# Around an Exposed Phenylalanine: A Binder for a DUF4286 Domain-Containing Protein

A phenylalanine on one of the target's strands is the landmark of this site. Its large, greasy aromatic ring sits among small and polar neighbours, with charged residues close by. The target is a DUF4286 domain-containing protein from Bacteroidales, and the binder is a 90-residue minibinder. Nobody has measured binding here: both the structures and the effects described are the output of a prediction model.

Target sequence: MFIFAIEIAEKKNKKTPQMIVFNTTFHVDAALHEEFVDYMLEVFIPIATRSGLLTSPRLSRVFGEEGEEGYSYAMEFTAADLATLEQWNNEESNRVVTPLLEKFREKVAGFSTVMQTISY

Starting binder sequence: MSEGEEYEIVLYVRKEDSDDGSSLLIIDIYARDEDNSLKIGQFQQYYTDVEKVYKKIARLMRRHAHFFSKEEIDEILEEIREKLEELESQ

Predicted structure:
């Protein structure tokens, strides 16, 4: 029992800080995808990162959607740990999520996931 | 008794109604064991038609939630459908 717990603590200390990646994959109707990208870059990202709780924004287009009804984008952020992401979610997220959903309504759908980086 | 070393997927499904007849669907997905509860997914979408919003959720998950197994995706989607039906009936 203690040997197992010690090994976990040692592995945690031997690596650089394991960061949390907060990703949202959006599917956007084809007619609005350029407007969506502009909005994400000019409005969403600046507001989402203003507190410093989320950093390292990255917006990526997801390929493999040809012949589909729209485009998919991955919006990634980094948080220092789960507690930081939870704080952002409680204190900041409505300032970006609510306006996005109100602007694009049914033309945008999003699914968010939480991941932890693996150091190497 | 049991083999209880696995995690459980927990879904919270709710909606917030709007004056214009649309609703905001909010789905939170947690992985839970005896000591921990971690939010591992979230979906938010305005909708007026339950079947249409379910199709959007299913499309997003089947295409982009590759970090779940196919079996986990099927189980999550089945539960989402059940909870959506419950939510719309009351």
């Amino acid at each position: 029992m203690f040997i197992f717990a010690i090994e976990i603590a040692e592995k945690k200390n031997k690596k650089t800080p394991q960061m949390i990646v907060f990703n949202t994959t959006f599917h956007v109707d084809a007619a609005l995808h350029e407007e969506f990208v502009d909005y994400m870059l000019e409005v969403f990202i600046p507001i989402a990162t203003r507190s410093g709780l989320l950093t390292s924004p990255r917006l990526s287009r997801v390929f493999g959607e040809e012949g589909e009804e729209g485009y998919s984008y991955a919006m990634e952020f980094t948080a220092a740990d789960l507690a930081t992401l939870e704080q952002w979610n409680n204190e900041e997220s409505n300032r970006v999520v609510t306006p996005l959903l109100e602007k694009f309504r049914e033309k945008v759908a999003g699914f968010s996931t939480v991941m932890q980086t693996i150091s190497y | 008794m049991s083999e209880g070393e696995e995690y459980e997927i927990v879904l919270y499904v709710r909606k917030e109604d709007s004056d214009d007849g649309s609703s905001l669907l909010i789905i939170d997905i947690y992985a839970r064991d005896e000591d921990n509860s971690l939010k591992i997914g979230q979906f938010q979408q305005y909708y007026t038609d339950v079947e249409k919003v379910y199709k959007k959720i299913a499309r997003l998950m089947r295409r982009h939630a590759h970090f779940f197994s196919k079996e986990e995706i099927d189980e999550i989607l089945e539960e989402i459908r059940e909870k959506l039906e419950e939510l719309e009936s009351q």

The phenylalanine is the target's F111. In the starting model, the binder's strand 3 pairs with the target strand that carries it, while the binder's I29, M61, A65 and F67 lean on its ring. Around this greasy center lies a charged rim: the target's R105 meets the binder's D20, and the target's E65 meets the binder's R63 and H64. Each mutant below changes the best design so far, which at first is the starting design.

## Strand 3 beside R105 and E106

Does Y46→E strengthen the binding of the binder to the target? Y46 sits on the binder's strand 3, where its ring covers the target's L101, E102 and R105.

Result: No, predicted binding stays about the same, and the starting design remains the best design so far. E46 forms a salt bridge with the target's R105 but also lies near E106, which has the same negative charge. The pose shifts, and the binder's L38 and Q44 lose their contacts with the target's L82 and L101. Perhaps the attraction to R105 offsets the lost aromatic surface.

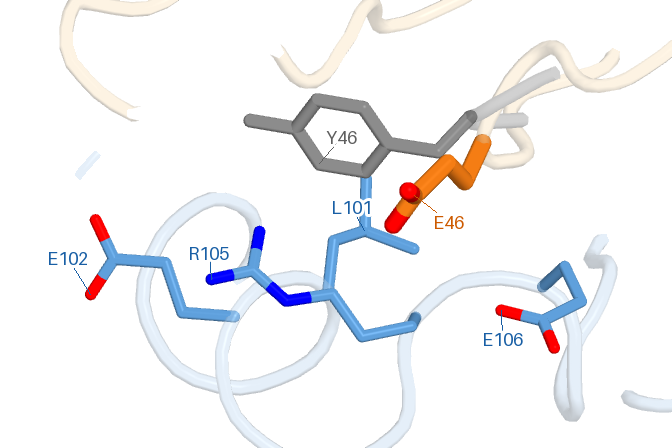
Close-up of Y46→E, with the old side chain in gray, the new one in orange and the target's L101, E102, R105 and E106 in blue. Here and below, any dashes link polar atoms that lie close in one sampled model; only those that persist from model to model count as bonds in the text.

Had Q45→K been chosen, would the binder have held onto the target more firmly? Next door on strand 3, the side chain of Q45 hydrogen-bonds to the backbone of the target's V108 and touches A109.

Result: No, about as firmly as before, according to the model. The best design so far is unchanged. K45 still touches A109, but its hydrogen bond now goes to the backbone of the target's E106. The likely reason for the even result is that one polar contact replaces another, though the whole pose also shifts.

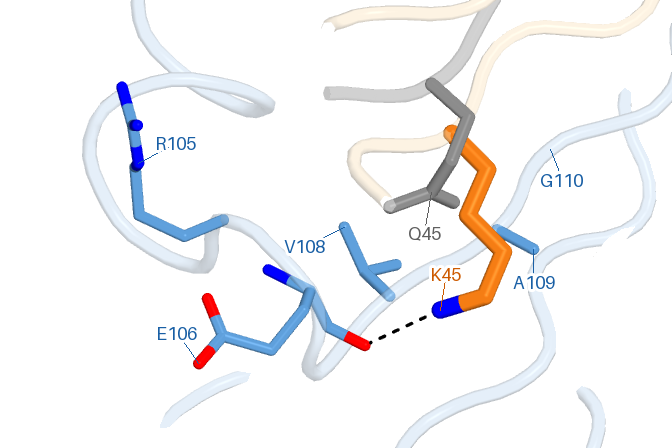
Close-up of Q45→K with the target's R105, E106, V108, A109 and G110.

## Strand 2 and the loop after helix 1

Does L24→M do anything to binding at all? L24, on the binder's strand 2, only grazes the target's L101.

Result: Not really; it is predicted to be neutral, so L24 stays. M24 makes fuller contact with L101, and the binder's F43 and K56 gain contacts with the target's F111 and A109. Both side chains are greasy and similar in size, which may be why so little changes.

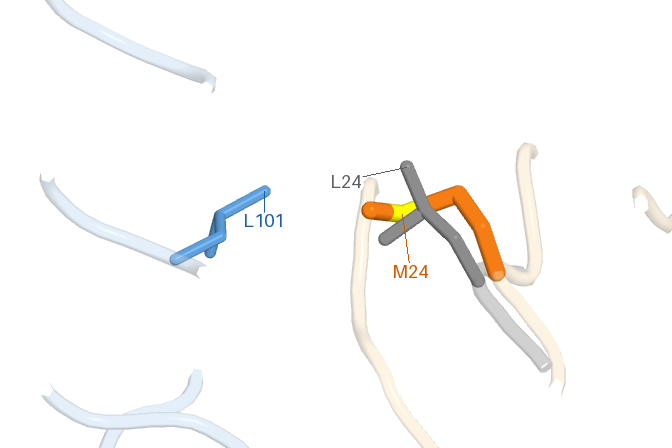
Close-up of L24→M with the target's L101.

Does F67→Y strengthen the binding of the binder to the target? F67 lies in the loop after the binder's helix 1, against the target's F111 and T113.

Result: No, predicted binding stays about the same, and the mutation is not kept. Y67 remains against T113, reaches M115 and leaves F111, while the binder's L60 moves onto F111. Tyrosine keeps an aromatic ring, which probably explains why the swap is tolerated.

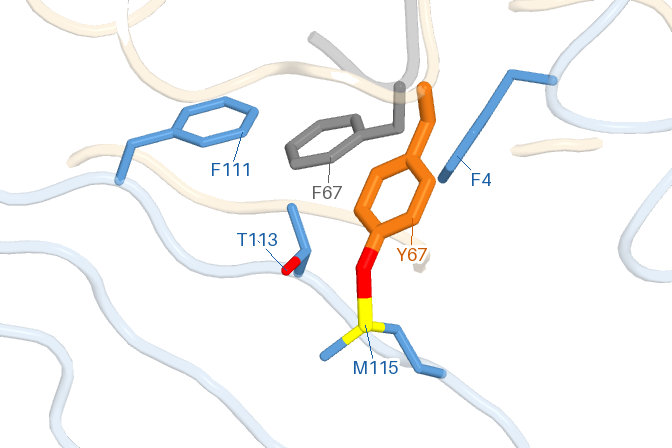
Close-up of F67→Y with the target's F4, F111, T113 and M115.

## Back across strands 2 and 3

Had Q45→R been chosen, would the binder have held onto the target more firmly? This is the strand 3 position seen earlier, where Q45 bonds to the backbone of the target's V108 and rests on A109.

Result: No, less firmly, the model predicts, so Q45 stays. The model does not settle on a trustworthy placement for this mutant, and new contacts cannot be read. Positive charge alone does not explain the loss, since lysine is predicted to be neutral here; arginine's bulkier end group may be harder to fit.

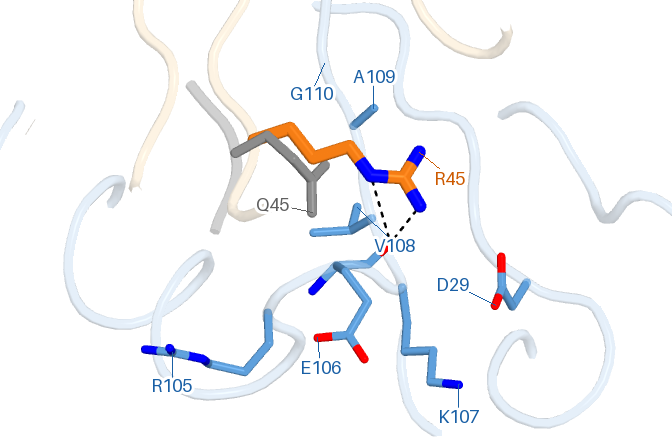
Close-up of Q45→R with the target's D29, R105, E106, K107, V108, A109 and G110.

Does S22→I do anything to binding at all? On the binder's strand 2, S22 hydrogen-bonds to the target's R105.

Result: Not really; the prediction is neutral, and S22 stays. I22 gives up the hydrogen bond and lies against R105 instead. The pose shifts, and the binder's R63 loses its salt bridge with the target's E68. Contact with the long arginine side chain may make up for the lost polar bond.

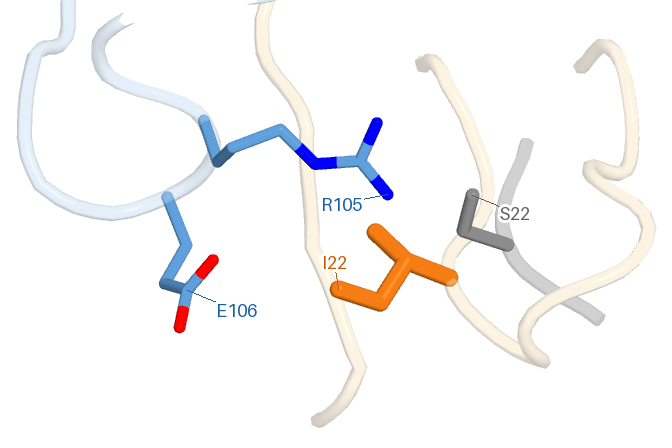
Close-up of S22→I with the target's R105 and E106.

Does I29→G strengthen the binding of the binder to the target? I29, also on strand 2, presses its greasy side chain against the target's F111.

Result: No, binding is predicted to get weaker, and I29 is retained. The mutant's position at the interface is too uncertain to describe. Glycine has no side chain to offer F111, and it also tends to make a strand more flexible; either could contribute.

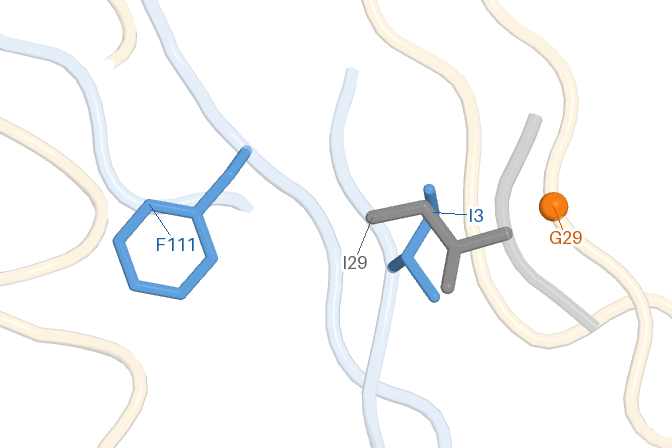
Close-up of I29→G with the target's I3 and F111.

Had Q44→S been chosen, would the binder have held onto the target more firmly? Q44, on strand 3, lies against the target's L101.

Result: No, about as firmly as before, by prediction, so Q44 stays. The shorter S44 makes only slight contact with L101 and G110. Elsewhere the binder's Q45 touches the target's V108, R63 bonds to the backbone of G64, and H64 reaches V62. These gains may balance the smaller side chain.

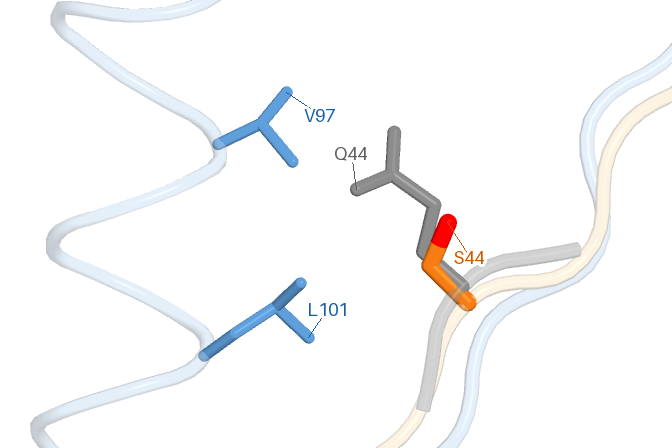
Close-up of Q44→S with the target's V97 and L101.

## The Y46 corner and its strand

Does Y46→D do anything to binding at all? The Y46 ring again starts out against the target's L101, E102 and R105.

Result: Yes, the model expects it to weaken binding, and Y46 remains. No reliable arrangement emerges for D46. Aspartate has the same charge as glutamate, which is predicted to be neutral here, but it is shorter, so reach may matter as well as charge.

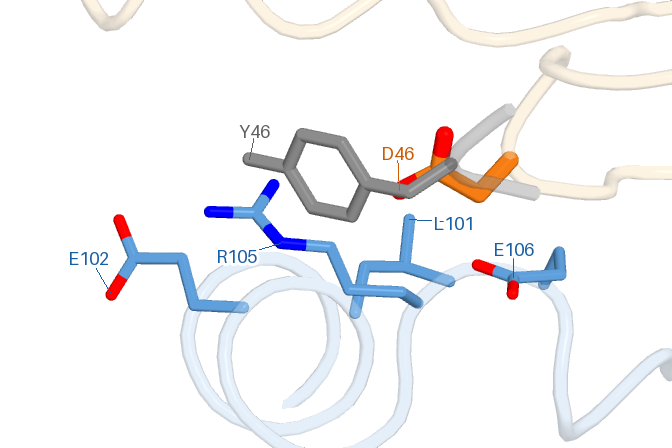
Close-up of Y46→D with the target's L101, E102, R105 and E106.

Does Y46→T strengthen the binding of the binder to the target? The tyrosine and its three target neighbours, L101, E102 and R105, are the same as before.

Result: No, binding is predicted to get weaker, and the mutation is dropped. The modelled interface is again too unsure to interpret. Threonine is much smaller than tyrosine and uncharged, so it probably cannot replace the ring's broad contact.

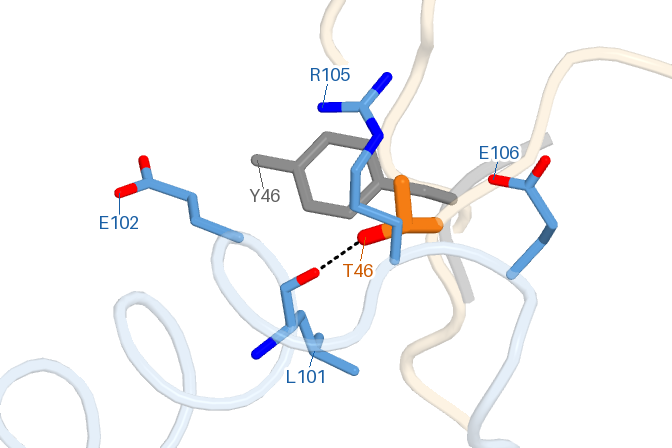
Close-up of Y46→T with the target's L101, E102, R105 and E106.

Had Q42→A been chosen, would the binder have held onto the target more firmly? Q42 lies on strand 3, and its listed contact is a hydrogen bond between its backbone and that of the target's S112.

Result: No, about as firmly as before, in the model's estimate. Q42 stays. A42 keeps the same backbone bond, even though the pose shifts. The likely lesson is that the glutamine side chain contributes little here.

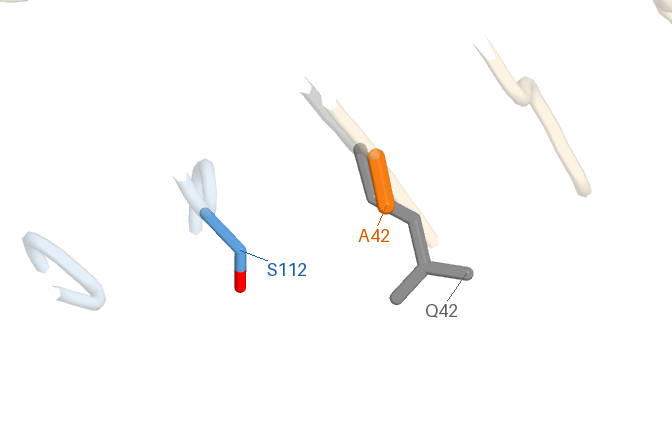
Close-up of Q42→A with the target's S112.

Does Y46→N do anything to binding at all? Here the same tyrosine, set against the target's L101, E102 and R105, gives way to a small polar side chain.

Result: Yes, it is predicted to weaken binding, so Y46 stays. The model offers no dependable view of N46 at the interface. Asparagine lacks both the ring's surface and a charge to pair with R105, which plausibly accounts for the drop.

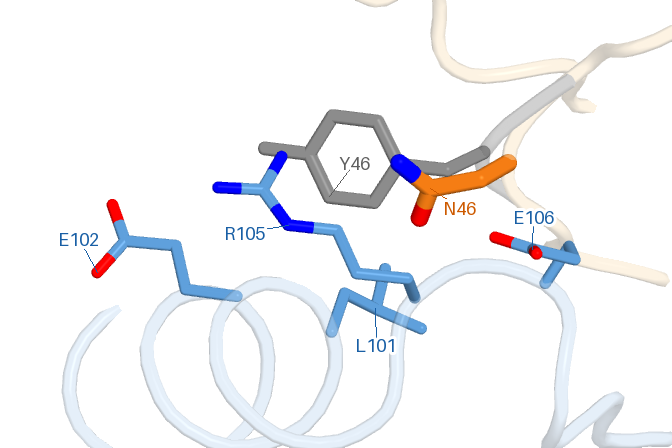
Close-up of Y46→N with the target's L101, E102, R105 and E106.

## The face toward F111 and A109

Does G41→A strengthen the binding of the binder to the target? G41, on strand 3, makes only marginal contact with the target's F111 and S112.

Result: Yes, it is predicted to strengthen binding, by a plain margin. The mutation is carried forward, and the best design so far now has A41. A41 sits against F111, and the binder's Q44 gains a backbone-to-backbone hydrogen bond with G110, while L60 loses its contact with G110. The added methyl group probably gives F111 a little more greasy surface.

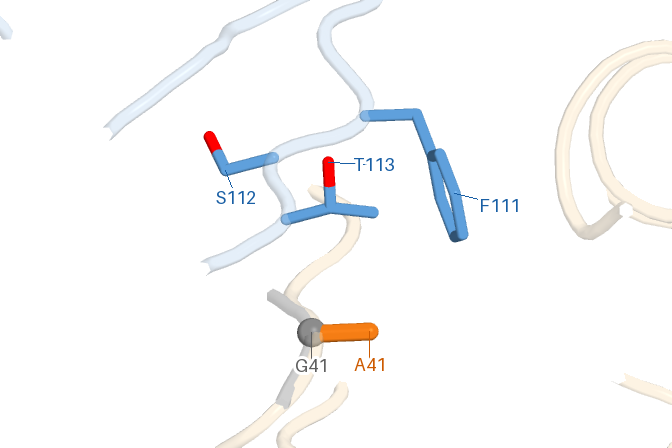
Close-up of G41→A with the target's F111, S112 and T113.

Had K56→M been chosen, would the binder have held onto the target more firmly? K56 is on the binder's helix 1, and in the design carrying A41 it makes only slight contact with the target's E106.

Result: Yes, far more firmly, the model predicts. M56 joins A41 in the best design so far. M56 settles against the target's H27 and A109, and the binder's T48 gains contact with E106, though R63 loses its salt bridge with E68. A long, uncharged, greasy side chain seems to suit this spot better than lysine.

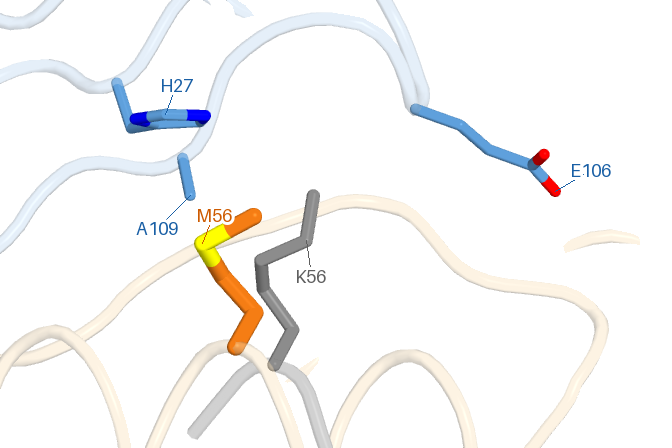
Close-up of K56→M with the target's H27, E106 and A109.

## Residues without steady contacts

Does E75→D do anything to binding at all? E75, on the binder's helix 2, has no steady contact with the target.

Result: Not really; the model calls it neutral, and E75 stays. D75 has no steady contact either. The charge is the same and the side chain only slightly shorter, so little change is unsurprising.

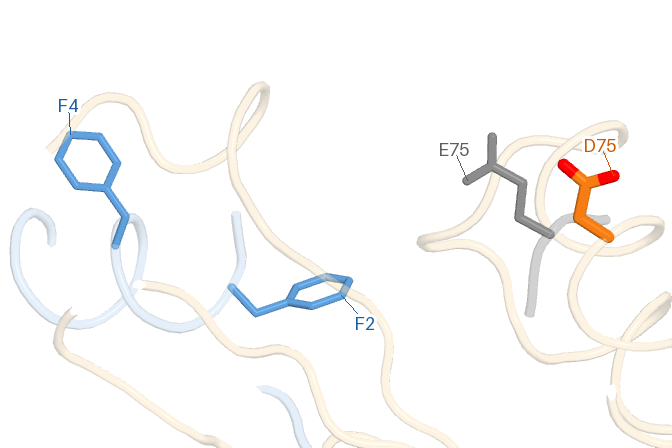
Close-up of E75→D with the target's F2 and F4.

Does G4→V strengthen the binding of the binder to the target? G4 is in a loop near the start of the binder and touches nothing on the target steadily.

Result: No, predicted binding stays about the same, and G4 is kept. V4 gains a contact with the target's E7, but a greasy side chain beside a charged one probably adds little.

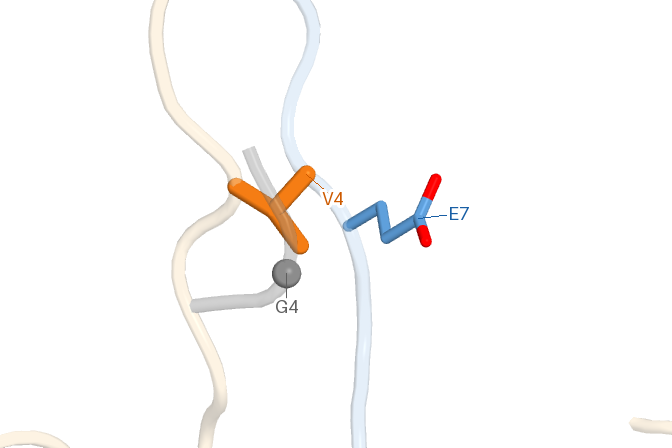
Close-up of G4→V with the target's E7, the old binder laid onto the new pose.

Had E8→K been chosen, would the binder have held onto the target more firmly? E8, on the binder's strand 1, also lacks a steady contact with the target.

Result: No, about as firmly as before, by the model's reckoning, so E8 stays. K8 makes no steady contact, which may be why even a reversed charge has little predicted effect.

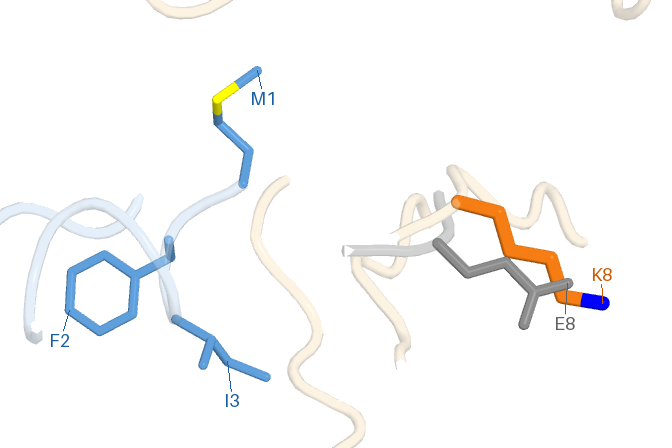
Close-up of E8→K with the target's M1, F2 and I3.

## The design that comes out on top

The overall best is the starting design with G41→A + K56→M, predicted to bind far better than the start.

Final binder sequence: MSEGEEYEIVLYVRKEDSDDGSSLLIIDIYARDEDNSLKIAQFQQYYTDVEKVYKMIARLMRRHAHFFSKEEIDEILEEIREKLEELESQ

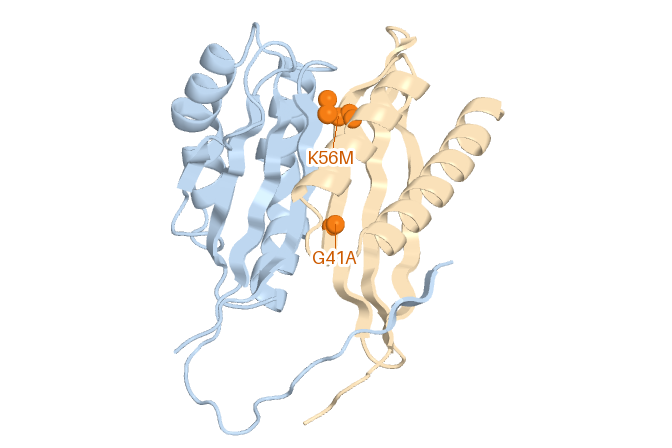
The whole final complex, with the target in pale blue, the binder in pale orange and the side chains that differ from the start as orange spheres.

## What this target wants from a binder

The predictions favor a greasy center. Around the target's F111, the final model places the binder's A41, L60, M61, H64 and A65. Alanine at 41 is favored over glycine, and replacing I29 with glycine is predicted to hurt. At 56, facing the target's H27 and A109, methionine is strongly favored over lysine.

Beside the target's L101 and R105, position 46 favors tyrosine. Glutamate is predicted to hold even, but the shorter aspartate, threonine and asparagine are not. At 45, glutamine and lysine come out level, while arginine is best avoided.

Strand pairing matters too: the binder's backbone at I40, Q42 and Q44 bonds to the target's V114, S112 and G110. Side chains at 42 and 44 appear more open to change. At the rim, D20 meets R105, and R63 and H64 meet E65. Those polar partners look sensible to keep, but no mutant tests them directly.

Finally, changes at 4, 8 and 75, away from steady contacts, bring no predicted gain. The model's larger rewards come from filling thin contact near F111 and A109.